# Nanobody (VHH) design against EDM53_04745

Target: Nucleoid-associated protein EDM53_04745, from Rickettsiales (the sequence may be one domain of it).

Target sequence: MNINQIMKQASMLQNKMQEVQQRLDILDVTGTSGGGMVKATVSGKGEIKKISIDKSLVSSGDDIEILEDLIVTALKNAKSNADALVQEEMQTLGIPLEMMKLPI

Starting nanobody: QVQLQESGGGLVQAGGSLRLSCAASAAISDFRFVGWYRQAPGKERAAAAAARVGLPASAADSVKGRFTISRDNAKNTVYLQMNSLKPEDTAVYYCAADLTDDYFETYWGQGTQVTVSS

Computed backbone of the complex, before any changes:
Amino acid sequence: MNINQIMKQASMLQNKMQEVQQRLDILDVTGTSGGGMVKATVSGKGEIKKISIDKSLVSSGDDIEILEDLIVTALKNAKSNADALVQEEMQTLGIPLEMMKLPI
Amino acid sequence: QVQLQESGGGLVQAGGSLRLSCAASAAISDFRFVGWYRQAPGKERAAAAAARVGLPASAADSVKGRFTISRDNAKNTVYLQMNSLKPEDTAVYYCAADLTDDYFETYWGQGTQVTVSS
Repeated sequence: MNINQIMKQASMLQNKMQEVQQRLDILDVTGTSGGGMVKATVSGKGEIKKISIDKSLVSSGDDIEILEDLIVTALKNAKSNADALVQEEMQTLGIPLEMMKLPI
Repeated sequence: QVQLQESGGGLVQAGGSLRLSCAASAAISDFRFVGWYRQAPGKERAAAAAARVGLPASAADSVKGRFTISRDNAKNTVYLQMNSLKPEDTAVYYCAADLTDDYFETYWGQGTQVTVSS
């Protein structure tokens, strides 16, 4: 394989990486807590999009700290699911996971 | 080898609707990912709507609420329902898919032109 073929393969990989980034931007990933009463939605890249809270948690007069904890838990769950999605999508590129991990 | 063929493009007035179809030569139940992409004149190709195994169907913010991706496994066809079309939606639309067992190959259709007149 000559240098021109190597550069062509690198360009094809770069294009596939861009395609994966584009789909991660539009894919929605959810996380839940409190038996599904709190639901967080993030993008495939982990960008926070929406929080949904069951009305019973608000109108029942529950401790606000409990609600805050449930929100954080749903967000952490959604982020974990988004991280798993990223790993699956990056495997389609054949890139070692060590090279894909960046400080977040 | 999977072949994808788009249809349903054409000229439509702003505010109108179109439904694009993507016929597949393989069972679409085997698709891990299917998406519609579009490329407007002078722009890079961008994802418009997508469906992935285990996730809800989704769309880019610019078309959210107007475009809906769906599947009909019996007809082996993926659809893009486009409502409330705007001139900005003028582009070539491409269907793309990954198979569950194929980690390195994305299959692309040849594209269908959508033109939205003001």

The structures and binding effects on this page are all computed, not measured. Residues are numbered sequentially along each chain as shown.

## 1. S58→D

This mutation in CDR2 of the starting design sends computed binding down sharply, so the starting design remains the best design so far. S58 is a small, neutral residue whose side chain H-bonds to the backbone of the target's I26 and rests against the target's D28. With D58 the model gives no placement that can be trusted, so the new contacts can't be read. A likely reason is charge: aspartate would bring a second negative group close to D28.

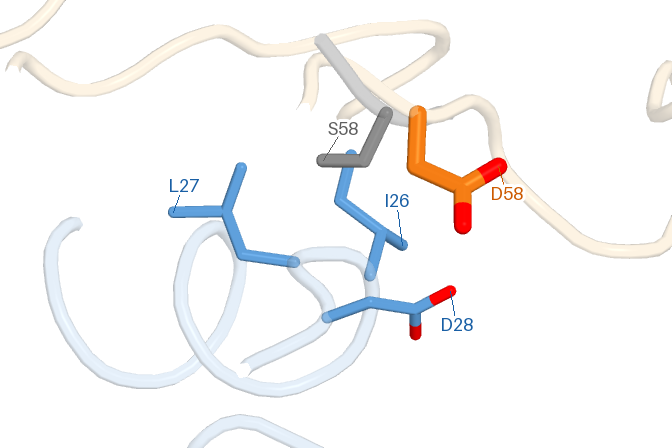
Close-up of S58→D with the target's I26, L27 and D28; the old side chain is gray, the new one orange and the target's residues blue. Here and below, any dashes link polar atoms that lie close in one sampled model; the text follows the consensus of the predictions, so the two can differ.

## 2. L55→I

Computed binding goes down with this CDR2 mutation, and the starting design stays in place. L55 sits against the target's L27 and L85, a greasy contact between a loop and a helix. Isoleucine is just as greasy and the same size, but it branches closer to the backbone. Shape may therefore matter here, though the I55 model is too uncertain to show which contacts change.

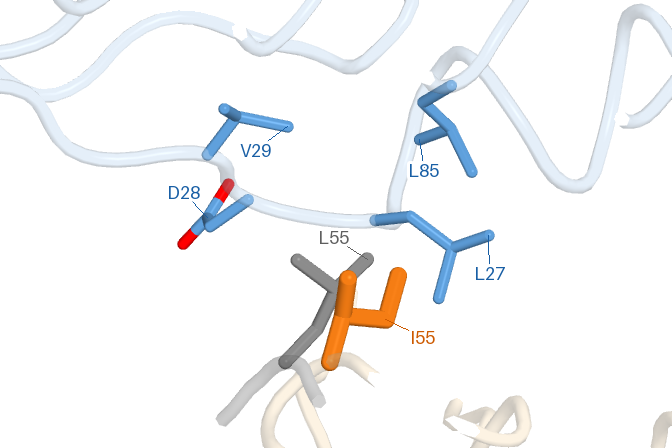
Close-up of L55→I with the target's L27, D28, V29 and L85.

## 3. F104→W

Computed binding goes up with this CDR3 mutation, and the W104 design becomes the best design so far. F104 lies against the target's T92, L93 and G94, and its backbone H-bonds to K16. W104 gives up those contacts and settles against L13 and K16 instead, while the binder's T106 gains an H-bond to R23. Tryptophan's larger aromatic surface probably helps it cover the greasy L13 and the long K16 side chain.

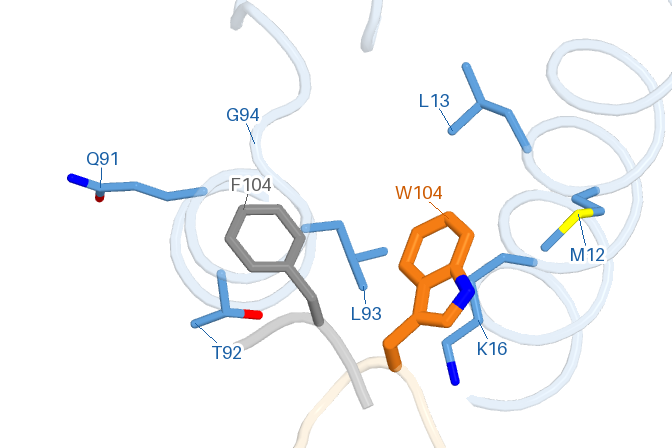
Close-up of F104→W with the target's M12, L13, K16, Q91, T92, L93 and G94.

## 4. R32→Y

In CDR1, this mutation takes computed binding down, and W104 stays the best design so far. R32 has a mixed position: it forms a salt bridge with the target's E89 but also sits near the positively charged R23. Y32 escapes that clash but makes only marginal contact with E88, E89 and T92. Elsewhere, Y103 gains contact with L93, while W104 loses its contact with K16 and T106 its H-bond to R23. The lost salt bridge probably costs more than the relief from R23 returns.

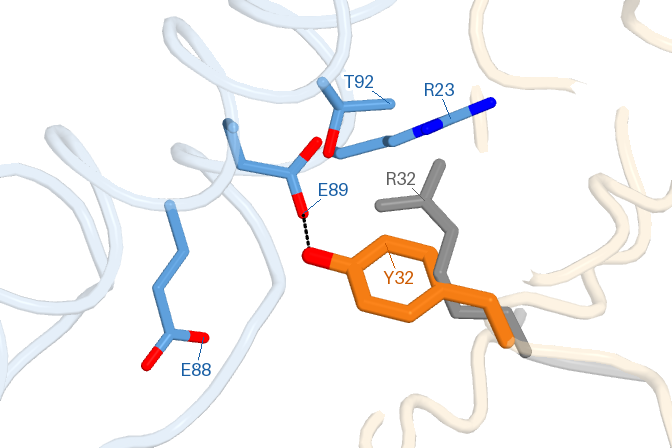
Close-up of R32→Y with the target's R23, E88, E89 and T92.

## 5. A50→F

A large side chain replaces a very small one in CDR2, and computed binding goes down sharply. The mutation is not kept. A50 fits against the target's I26. No reliable pose comes out for F50, but size is the obvious suspect, since phenylalanine needs far more room than alanine.

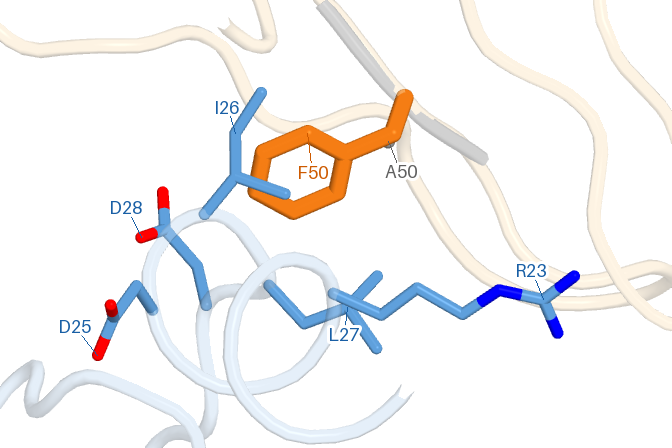
Close-up of A50→F, laid onto the earlier design's pose, with the target's R23, D25, I26, L27 and D28.

## 6. A50→V

This is a gentler change at the same position, and computed binding still goes down, leaving the best design so far as it was. V50 actually touches more of the target than A50 does, reaching L27 as well as I26. Its neighbors pay for it: A47 loses I26, S58 loses D28 and W104 loses K16. Even modest extra bulk seems to disturb the contacts around it.

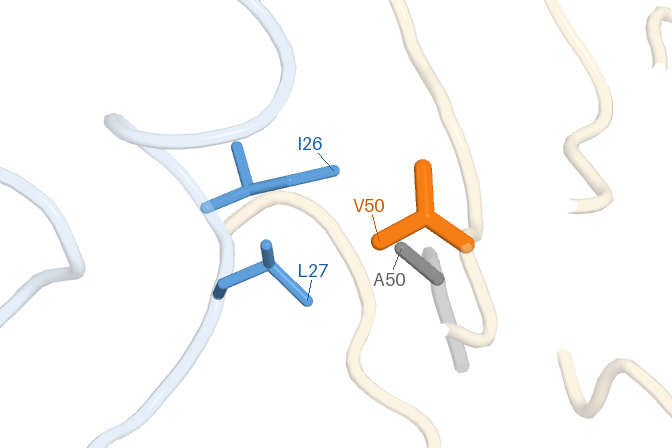
Close-up of A50→V with the target's I26 and L27.

## 7. F33→E

Computed binding goes down when this CDR1 aromatic becomes an acid, and F33 is retained. F33 lies against the target's R23. E33 keeps that contact and adds a salt bridge with R23, which looks like a gain on paper. But the binder's R52 loses its salt bridge with E88 and ends up near the like-charged R23, and T106 loses its H-bond to R23. The new charge pair apparently doesn't make up for the pairing lost nearby.

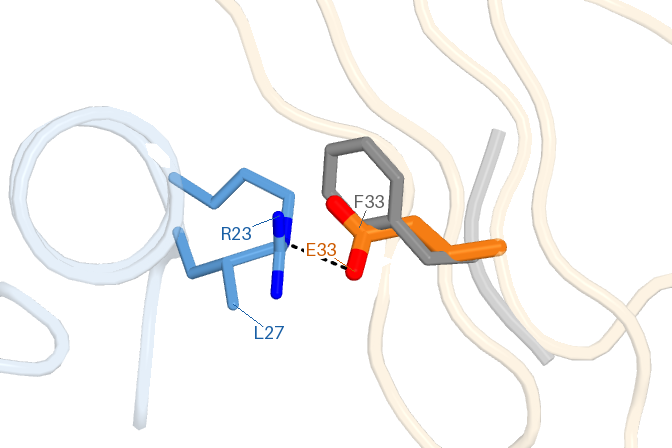
Close-up of F33→E with the target's R23 and L27.

## 8. Y103→P

Proline at this CDR3 position takes computed binding up, and the design with P103 and W104 becomes the best design so far. Y103 rests against the target's T92 and its backbone H-bonds to K16. P103 keeps T92 but not the H-bond. Elsewhere, R45 gains a backbone H-bond to Q22, while S58 loses L27. These contacts don't clearly explain the gain; proline's rigidity may help hold the loop in a suitable shape.

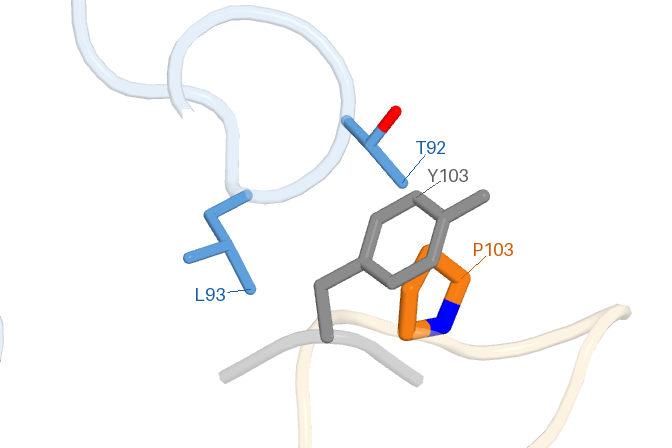
Close-up of Y103→P with the target's T92 and L93.

## 9. R32→Y, now beside P103

Repeated on the newer design, this mutation takes computed binding down sharply, and R32 stays. Y32 makes a better showing than before, with an H-bond to the target's E89 and contact along it. In addition, D98 gains a salt bridge with K16, and W104 trades its backbone H-bond to K16 for a side-chain H-bond to the backbone of L93. Still, a neutral tyrosine can't replace the full charge pairing between R32 and E89, which is the likeliest reason for the drop.

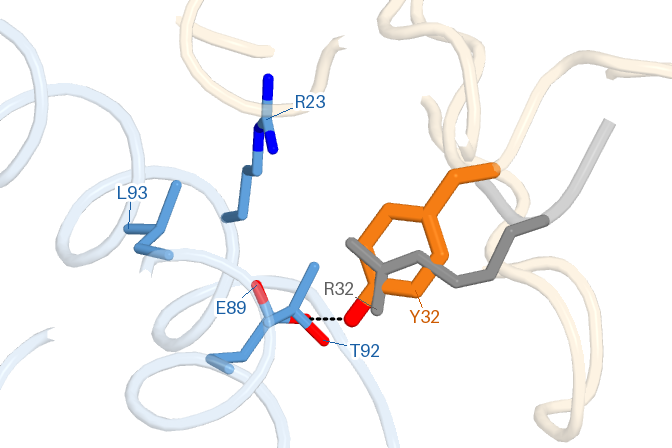
Close-up of R32→Y with the target's R23, E89, T92 and L93.

## 10. R32→T

With a short, polar side chain at the same position, computed binding goes down, and the mutation is dropped. T32 has no lasting contact with the target, so the salt bridge with E89 is gone. D98 again gains a salt bridge with K16, but W104 loses its backbone H-bond to K16 and T106 its contact with E19. Threonine is probably too short, and it has no charge to offer E89.

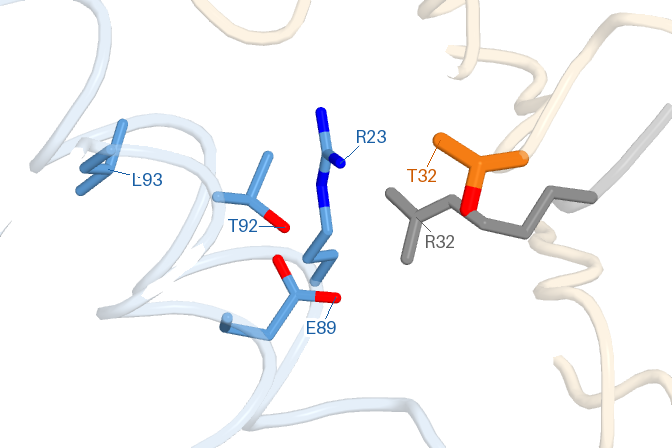
Close-up of R32→T with the target's R23, E89, T92 and L93.

## 11. R32→V

A greasy residue here also takes computed binding down, and the best design so far is unchanged. V32, like T32, finds no stable partner on the target. S58 gains contact with L27, D98 a salt bridge with K16, and W108 contact with E19, where T106 loses its own. Valine has nothing to pair with the acidic E89, and the gains elsewhere don't appear to compensate.

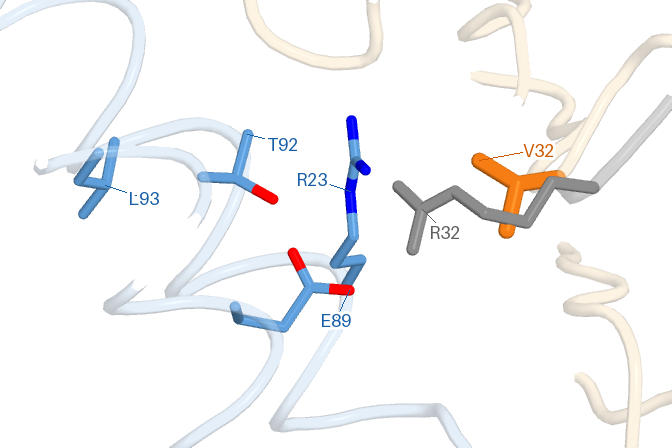
Close-up of R32→V with the target's R23, E89, T92 and L93.

## 12. A59→F

Computed binding goes down with this CDR2 mutation, and A59 is kept. Both A59 and F59 only graze the target's I26 and K49, so the large ring gains nothing for its size. Next door, the side chain of S58 moves its H-bond from the backbone of I26 to that of D28 and picks up contact with L27. The bulk of F59 may be what shifts S58, but the contacts alone don't settle why binding should suffer.

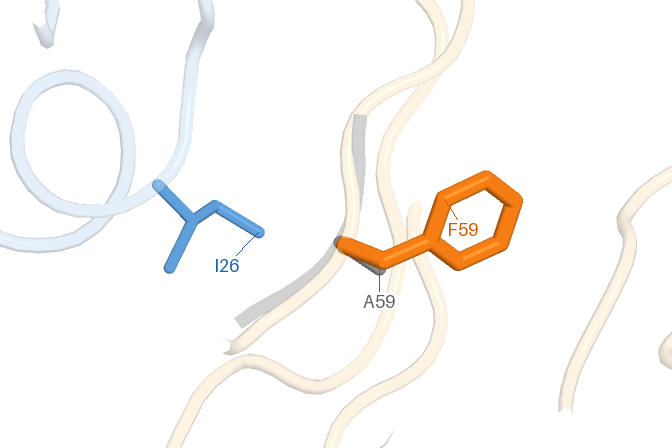
Close-up of A59→F with the target's I26.

## 13. R52→G

Removing this CDR2 side chain takes computed binding down, and R52 remains. R52 does two jobs: it forms salt bridges with the target's E88 and E89, and it lies against L27 and L85. G52 has no steady contact at all. R32 gains contact with T92 but comes near the like-charged K16, and A47 gains Q22, while A50 loses I26, S58 loses D28 and W104 its backbone H-bond to K16. Glycine has neither the charge nor the length to do what arginine does here.

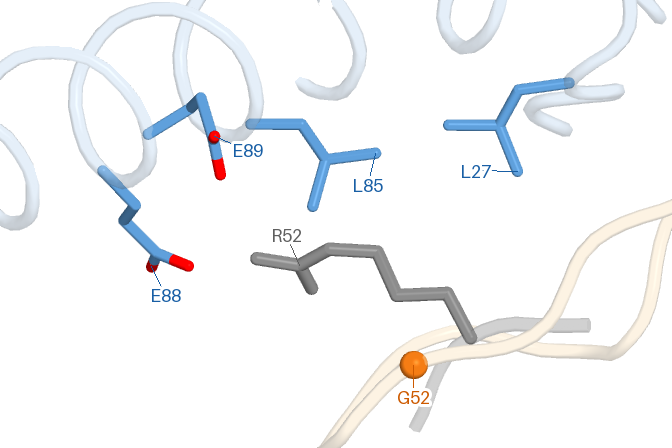
Close-up of R52→G with the target's L27, L85, E88 and E89.

## 14. E105→P

Computed binding goes up with this second CDR3 proline, and the design with P103, W104 and P105 becomes the best design so far. E105 has no steady contact with the target, and P105 only brushes K16. The changes lie elsewhere: Y37 gains an H-bond to the backbone of E19 and R45 one to Q22, while R32 comes near the like-charged K16. Direct contact at 105 can't explain the gain, though a stiffer loop might.

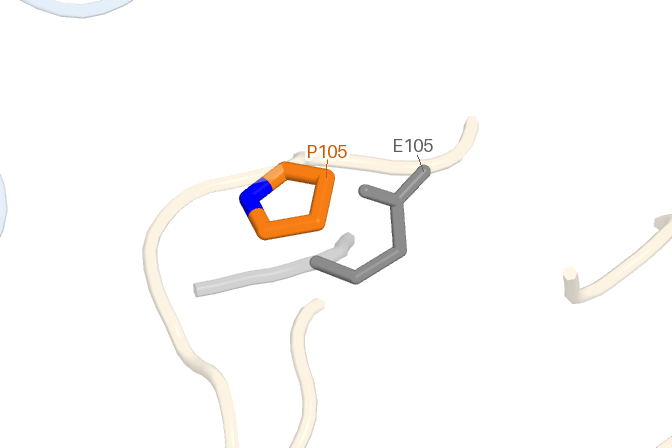
Close-up of E105→P, where no target residue is close enough to be drawn.

## 15. A50→P

Computed binding goes down sharply with proline at this CDR2 position, and A50 is kept. The alanine rests against the target's I26, and the P50 model is too uncertain to show what replaces that contact. Proline is bulkier than alanine and restricts the backbone, and either property could be the problem.

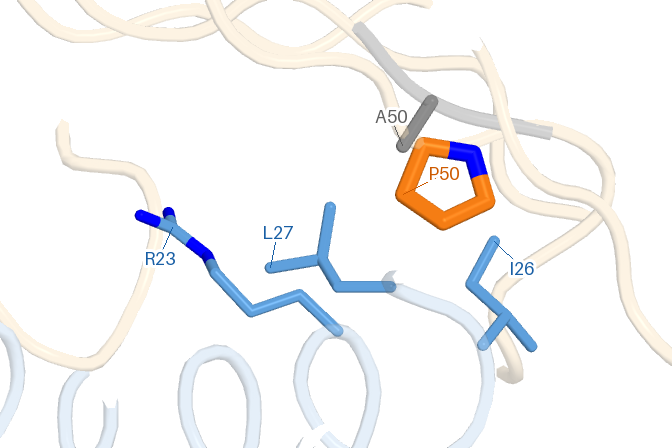
Close-up of A50→P, laid onto the earlier design's pose, with the target's R23, I26 and L27.

## 16. W104→F

This mutation returns the starting residue to a changed loop, and computed binding stays about level, so W104 is kept. W104 lies against the target's M12, L13, K16, I95 and P96, and its backbone H-bonds to K16. F104 keeps M12, L13 and the H-bond but gives up the rest. The smaller aromatic ring seems to cover enough of the greasy surface to hold its own.

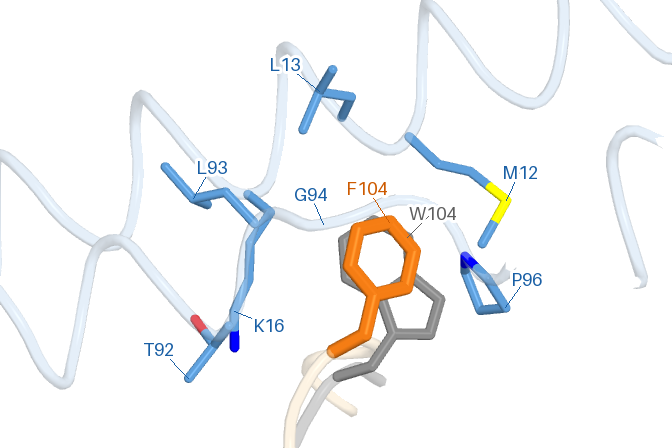
Close-up of W104→F with the target's M12, L13, K16, T92, L93, G94 and P96.

## Resulting design

The overall best is the design from step 14, which carries Y103→P/F104→W/E105→P. Its computed binding is far above that of the starting design, and its modelled interface is confident.

Final nanobody: QVQLQESGGGLVQAGGSLRLSCAASAAISDFRFVGWYRQAPGKERAAAAAARVGLPASAADSVKGRFTISRDNAKNTVYLQMNSLKPEDTAVYYCAADLTDDPWPTYWGQGTQVTVSS

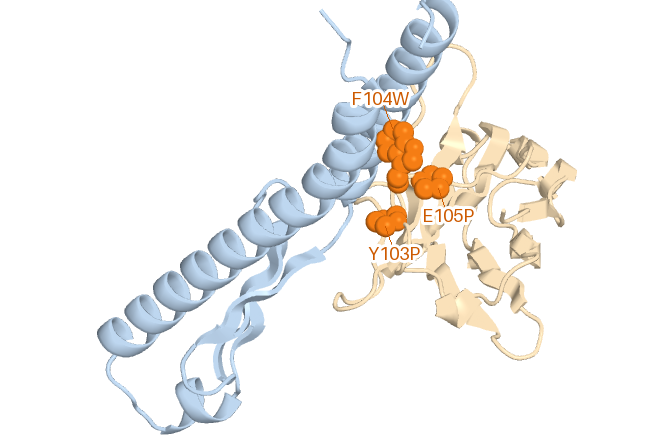
The whole final complex, with the target in pale blue, the binder in pale orange and the side chains that differ from the start, P103, W104 and P105, as orange spheres.

## What this target wants from a binder

The predictions favor a positive charge facing the target's acidic E88 and E89. R52 and R32 supply it, and every replacement tried at either position lowers computed binding, even though R32 also sits near the like-charged R23.

Around I26 to D28, they favor a close, modest fit: alanine at 50, a small neutral serine at 58 and leucine at 55. Extra bulk at 50 or 59, proline at 50 and a negative charge at 58 are best avoided. At 33, an aromatic ring against R23 does better than an acid, the only alternative tried.

In CDR3, position 104 calls for an aromatic side chain over M12 and L13. Tryptophan beats phenylalanine in the original loop, but the two come out about level once both prolines are present. Proline is favored at 103 and 105, perhaps because it steadies the loop, though the contacts don't prove that.